Side-chain chemistry of an antibody Fv designed against a heme-binding protein

A protein surface rich in glutamate poses a chemical problem: its carboxylates are well solvated, and a binder that covers them must make up for the water it displaces. The site considered here, on a heme-binding protein from a Synergistaceae bacterium, is largely helical and mixes such acidic groups with lysines and nonpolar side chains. All structures are models, and every effect on binding is calculated rather than measured.

Target sequence: MALNLKKAESILKKAVLKSEELNLNVAIAIFDSENDLVLFQKMDNTPDLCVKLSQAKALTALKLMNDTDKFSYLVTKNTGILSGIRYEGSISLIGGGKIILENGLAVGALGISGGTEEQDVEVAAFAISDCV

Starting Fv: VH: DVQLQESGPSLVKPSQTLSLTCSVTGDSITSAAWSWIRKFPGNRLEYMGYVTSSGSTGYNPSLKSRISITRDTSKNQYYLDLNSVTTEDTATYYCANYGRGYWGQGTLVTVSA VL: DIVLTQSPATLSVTPGNSVSLSCRASQSVSSSLHWYQQKSHESPRLLIKYASQRASGIPSRFRGRGRGTRFRLSINSVETEDFGMYFCQQSLLFPYTFGGGTKLEIK

Backbone model:
């Protein structure tokens, strides 16, 4: 089952709402399970680095088939994984990348960048809170 | 420094609308999100709802048909309206900048005949 | 809604001793768990944000830890000004919810 634009727009609206509550400007990237960009939005005054970082977080979540914050601890404790990351130019293990589920199946991923790691995770979790 | 101050009636009759004002100084209400939170007798806290910098609102589902949060940017104030109150709505009401941890002093509102 | 259960409900302590307060969430809140102190006739005061980060101006004797569903607030060498109510609060999923509180009182 593929992530469609209507679902992506709903996720994006919730991400914007939570970001505004936290007084944050974020970049929001949504990819489908084929690694294709479905939707992207940069809020005004978001740092340029966040554009690429939000996309990297989403794609990393897809490559790992899990949330990026869950693996950050494992990566810092495993030099073999760190070496692999150095050869992969588009990986970000900073929290804010989350798998989008529908009926228990991974249909895409979301990446958030613009706040602290904890804030980016909070925005991402809120945005997908209706996705199971 | 940001300061928040609640104002409004201390006594409201059942079935009426409870209306409170939060006056904000030290920041523009369009620069952040603002909340209403209440504390019942017995120390139970309830998050009621918020208004964002863009004017979007979110309401606790337990209150959604009765609650309205609005603002007046020219007065730098935001408001709580809670319709059709009962004695169960007796509480201390706080306005807050939730994301920054600033709270007003709170105002006790008693609902009784 | 995410239910936060605080224990104990009341904790009696002699000043100078250390205490630990517990907060358990009904489902994971990741690190989006905050601690507030409220003394009689005062507004709540943010102590710890995001499980472990002290808010500005909070003494180092306050320490938070935890992730997911289990969180603790520790107060080393309790001072007389520390007595009052302590609440945990989650900000991950709306509606945001508070724990029932722990009353810290003099023994």

Numbering is sequential along each chain. Antibody residues are marked heavy or light, and all others belong to the target. In the starting design, which serves as the first lead, heavy CDR-H1 and CDR-H2 meet L17, E20 and E21. The light chain reaches K18, E21, E118, Q119, E122 and A125, and light R67 in the framework forms a salt bridge with D69. Each candidate is made from the current lead and compared with it.

The mutation heavy G58->L, in CDR-H2, is predicted to strengthen binding. Glycine makes no steady contact, whereas leucine lies against L17 and F126, and heavy Y50 gains a hydrogen bond to E21. Covering these nonpolar target residues probably accounts for the gain. This candidate becomes the current lead.

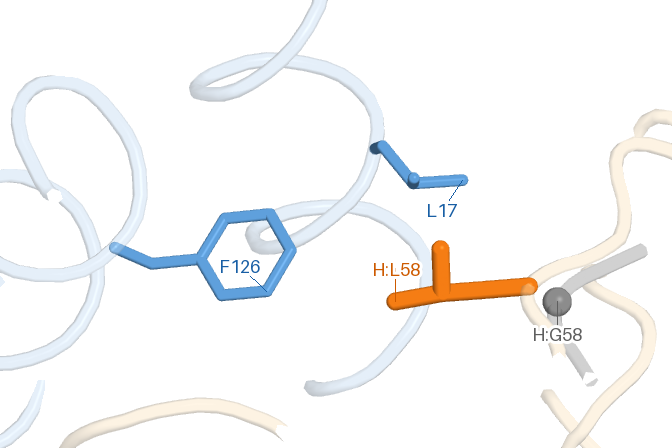
Heavy G58->L beside L17 and F126, with the old side chain gray, the new one orange and target residues blue. The close-ups each come from a single predicted structure, whose polar contacts are dashed; the text counts only contacts that most of the models share.

With heavy S53->P, also in CDR-H2, computed binding is about the same. The proline ring rests against E20, where serine has no stable contact, but this seems to add little. The mutation is not kept.

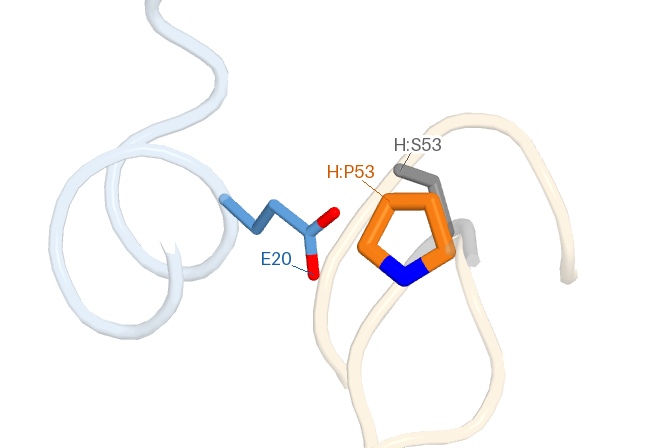
Heavy S53->P with target residue E20.

Combining heavy Y50->Q, T52->V and G99->P gives higher predicted affinity. Glutamine preserves the tyrosine's hydrogen bond and close contact with E21. Valine gives up the threonine's hydrogen bond to E20 but touches both E20 and E21, and proline in CDR-H3 adds contact with L22. A closer nonpolar fit along this helix may be responsible, although no single mutation can be credited. All three enter the current lead.

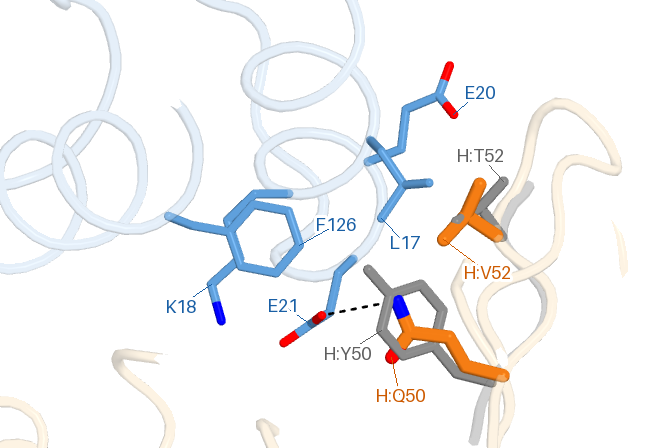
Heavy T52->V and Y50->Q with L17, K18, E20, E21 and F126.

Computed binding goes down sharply when heavy S53->Y and Y98->Q are joined by light Y96->N. Heavy Y53 leans on E20, but heavy Q98 loses the tyrosine's hydrogen bond and packing with E21. In CDR-L3, light Y96 hydrogen-bonds to K18 and E21 and contacts F126, whereas the shorter asparagine only grazes K18 and E21. Light L93 also leaves S129. The losses around E21 are a plausible cause, and the candidate is dropped.

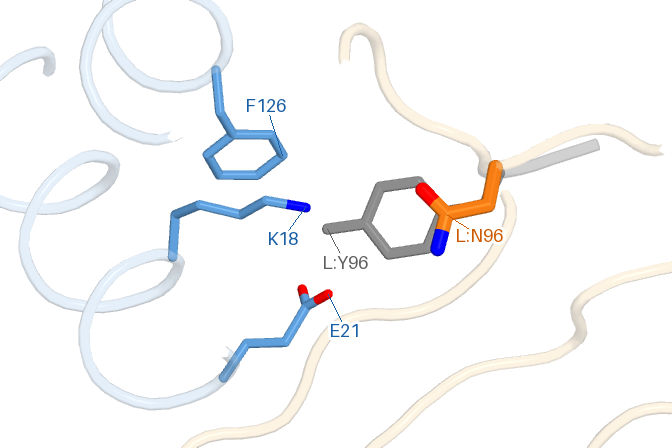
Light Y96->N with K18, E21 and F126.

Heavy A33->R with light Y50->F is predicted to weaken binding greatly. The complex cannot be modelled with confidence, so the new contacts are unknown. In the current lead, heavy A33 sits against E21 and may leave no room for arginine, despite its complementary charge. Phenylalanine lacks the hydroxyl through which light Y50 bonds to E122. Neither mutation is retained.

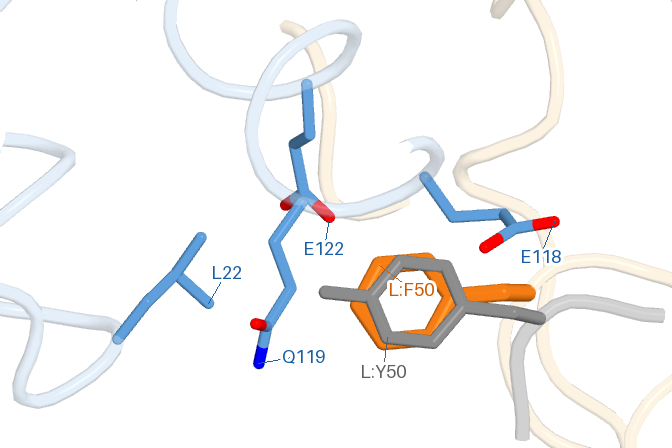
Light Y50->F with L22, E118, Q119 and E122.

For light Y96->E alone, predicted affinity is lower. A carboxylate now lies close to that of E21, and the tyrosine's hydrogen bonds and aromatic contacts are gone. Light Y50, S91 and L93 also lose contact with Q119, K18 and S129, respectively. Lost packing and charge repulsion probably both contribute, and the tyrosine stays.

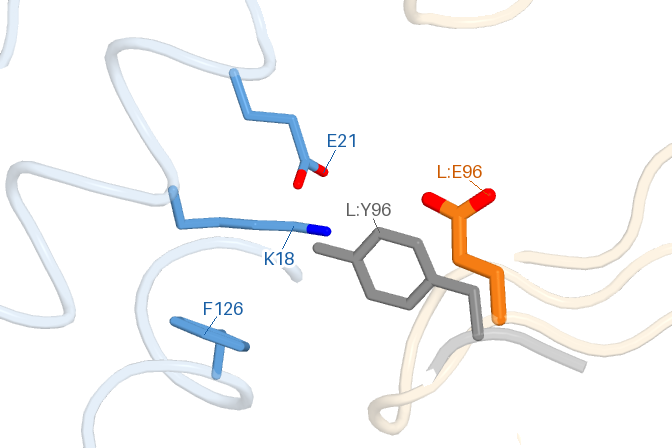
Light Y96->E with K18, E21 and F126.

Heavy Y98->G leaves computed binding essentially unchanged. The tyrosine's hydrogen bond and packing with E21 disappear, so the contacts do not explain the result. This tolerance suggests that the earlier triple mutant containing heavy Q98 suffers mainly from light Y96->N or heavy S53->Y. The current lead keeps heavy Y98.

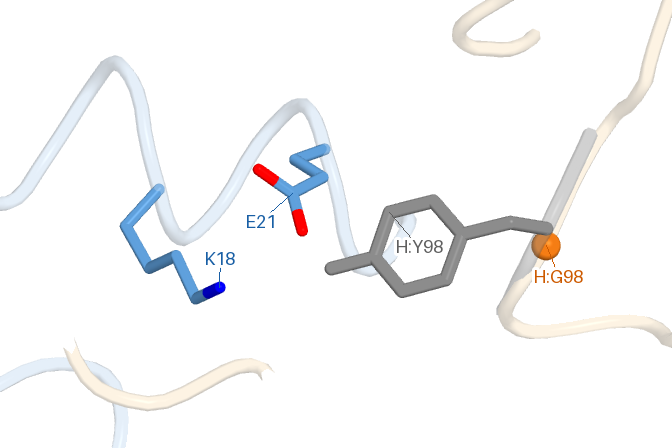
Heavy Y98->G with K18 and E21.

Predicted affinity holds about level with heavy Q50->Y and light Q53->Y. The restored heavy tyrosine still hydrogen-bonds to E21 and also reaches L17. Light Y53, in CDR-L2, bonds to and lies against E118, which the glutamine only brushes. Meanwhile heavy Y98 parts from E21 and heavy P99 from L22, so gains and losses may cancel. The pair is not adopted.

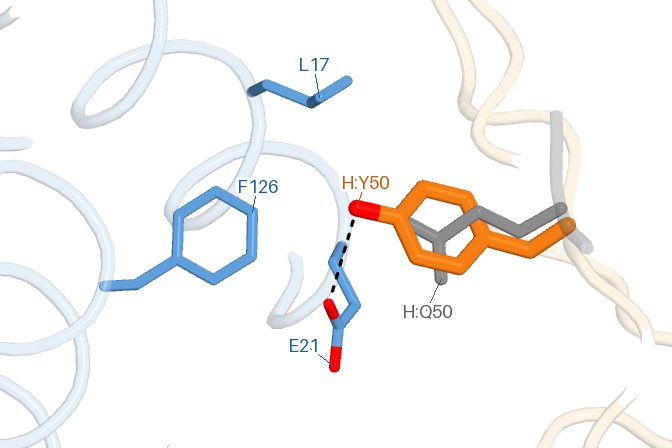
Heavy Q50->Y with L17, E21 and F126.

The pair heavy Q50->I and light F94->W is predicted to diminish binding. Isoleucine still touches E21 but cannot supply the hydrogen bond that glutamine and tyrosine both offer. Tryptophan in CDR-L3 meets F126, as phenylalanine does. The missing bond is a reasonable explanation, though the bulkier ring could also matter. Both mutations are discarded.

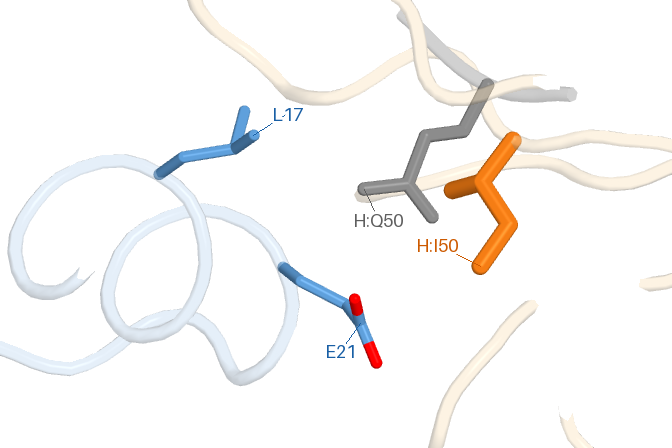
Heavy Q50->I with L17 and E21.

With heavy P99->N, light Y50->F and light F94->P together, computed binding goes down. Asparagine makes only slight contact with E21 and L22, in place of proline's fit against L22, and heavy Y98 no longer rests on E21. Light F50 keeps its contacts with E118, Q119 and E122 but forms no hydrogen bond, while light P94 still meets F126. This candidate cannot separate the three effects and is set aside.

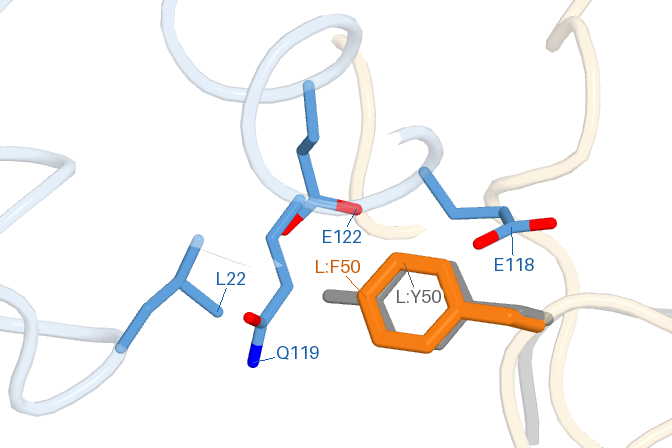
Light Y50->F with L22, E118, Q119 and E122.

On its own, light Y50->F is predicted to weaken binding. The ring still lies across E118, Q119 and E122, but the hydrogen bond to E122 is lost, as is the contact of heavy P99 with L22. The hydroxyl therefore appears useful, probably as a partner for a covered carboxylate. The drop is smaller than when heavy A33->R accompanies it, which implicates the arginine in that larger loss. The current lead is unchanged.

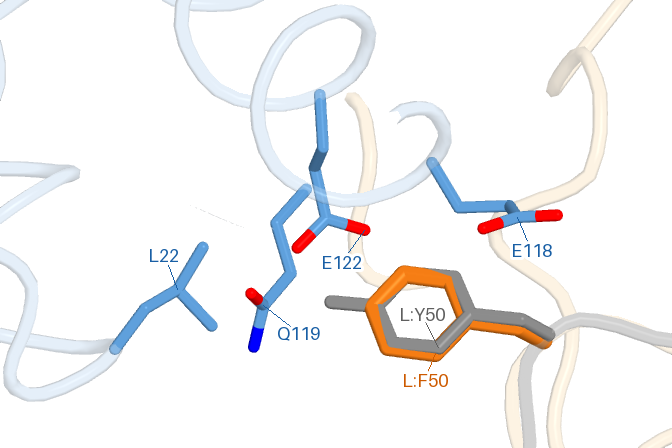
Light Y50->F as a single mutation, with L22, E118, Q119 and E122.

Predicted affinity is much lower for heavy S53->N with light Y50->N. Heavy N53 merely skims E20 and N23, little different from serine. Light N50 retains only a faint contact with E122, losing both the ring's broad packing and its hydrogen bond. The light mutation is the likelier cause, though it is not isolated, and neither is kept.

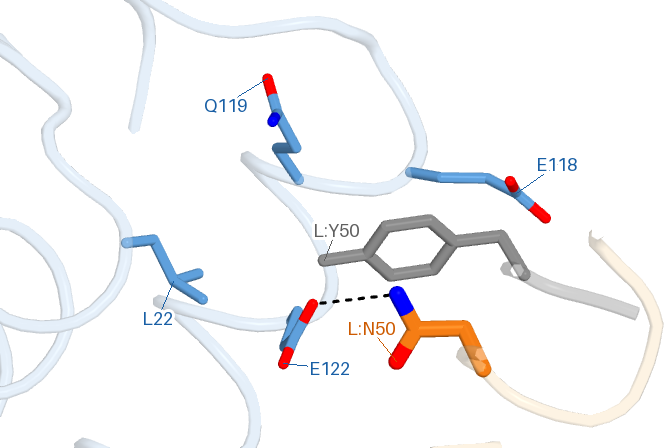
Light Y50->N with L22, E118, Q119 and E122.

Light S91->K, in CDR-L3, is predicted to diminish binding substantially. The backbone hydrogen bond to K18 survives, but the serine's bond to E122 is lost with no salt bridge in its place, and heavy Y98 stops bonding to E21. Lysine may be too long for this spot, and it may also be repelled by K18. Serine is retained.

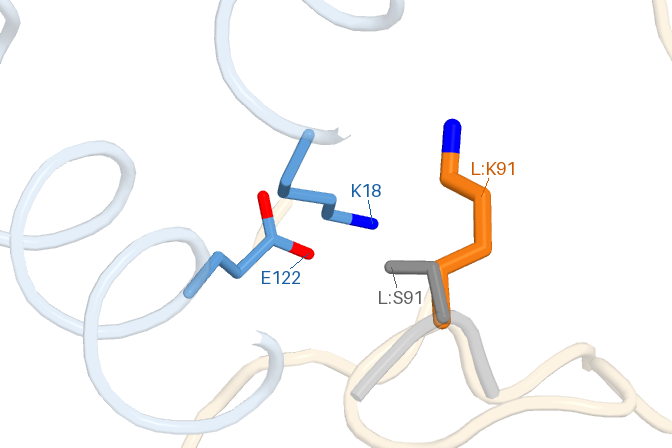
Light S91->K with K18 and E122.

Computed binding goes up with heavy S53->P and light L92->Y. Proline again rests against E20, and heavy S54 gains a backbone hydrogen bond to that residue. Tyrosine in CDR-L3 gives up the leucine's contact with E122, keeps that with A125 and extends to hydrogen-bond with K98 on a target strand. Proline alone makes no clear difference in an earlier lead, which points toward the tyrosine, but the changed background leaves this uncertain. This candidate becomes the current lead.

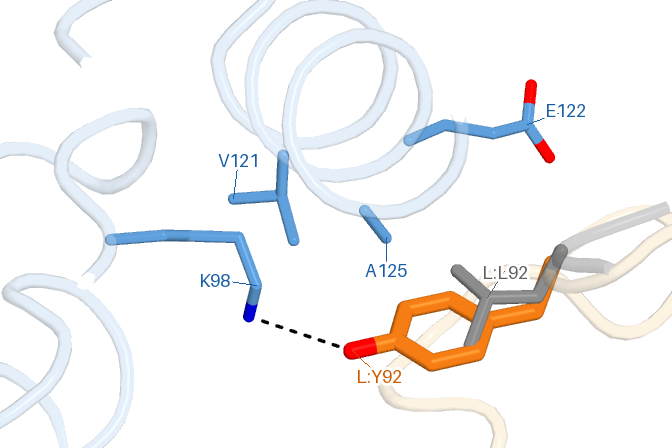
Light L92->Y with K98, V121, E122 and A125.

Light Y50->K gives a far lower predicted affinity. Lysine forms a salt bridge with E122, and light S31 gains a hydrogen bond to E118. However, the ring's packing is gone, and heavy A33, Q50 and V52 all lose their packing against E21. The charge pair apparently cannot compensate for these losses across both chains, and the mutation is not kept.

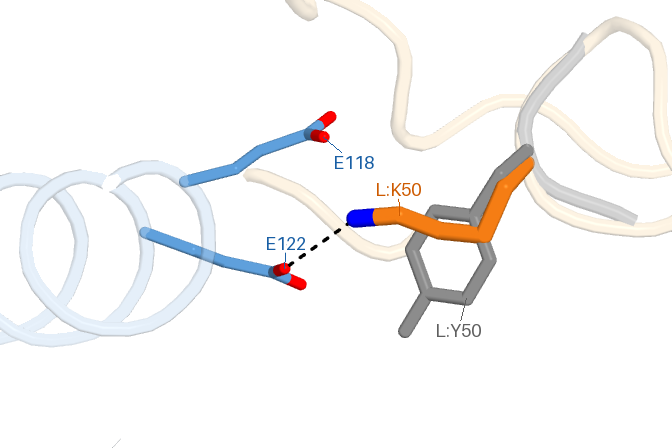
Light Y50->K with E118 and E122, with the old binder laid onto the new pose.

The best design overall carries heavy Y50->Q, T52->V, S53->P, G58->L and G99->P, together with light L92->Y. Its predicted affinity is far higher than that of the starting Fv, and its interface is modelled with confidence.

Final Fv: VH: DVQLQESGPSLVKPSQTLSLTCSVTGDSITSAAWSWIRKFPGNRLEYMGQVVPSGSTLYNPSLKSRISITRDTSKNQYYLDLNSVTTEDTATYYCANYPRGYWGQGTLVTVSA VL: DIVLTQSPATLSVTPGNSVSLSCRASQSVSSSLHWYQQKSHESPRLLIKYASQRASGIPSRFRGRGRGTRFRLSINSVETEDFGMYFCQQSYLFPYTFGGGTKLEIK

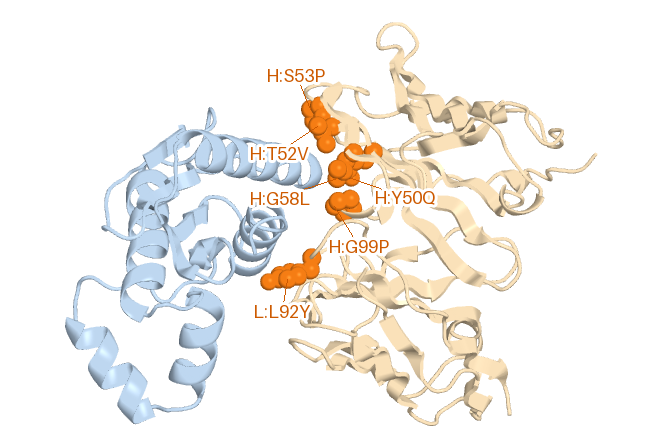
The final complex, with the target pale blue, the binder pale orange and side chains that differ from the start as orange spheres.

On this target, the predictions favor neutral hydrogen-bonding side chains that fit closely around E21 and E122. E122 is best served by tyrosine at light 50, where both ring and hydroxyl appear to count, and by the small serine at light 91. E21 is suited by tyrosine at light 96, which also bonds to K18, by glutamine or tyrosine at heavy 50 and probably by a small residue at heavy 33. Heavy Y98 seems dispensable despite its contacts. Nearby, the models favor leucine at heavy 58 against F126. With less certain individual credit, they also support valine at heavy 52 and proline at heavy 53 along E20, proline at heavy 99 against L22 and tyrosine at light 92 reaching K98. They argue against placing a carboxylate beside E21, removing the ring or hydroxyl of light Y50, and introducing long cationic side chains at light 50, light 91 or, probably, heavy 33 simply because the surface is acidic.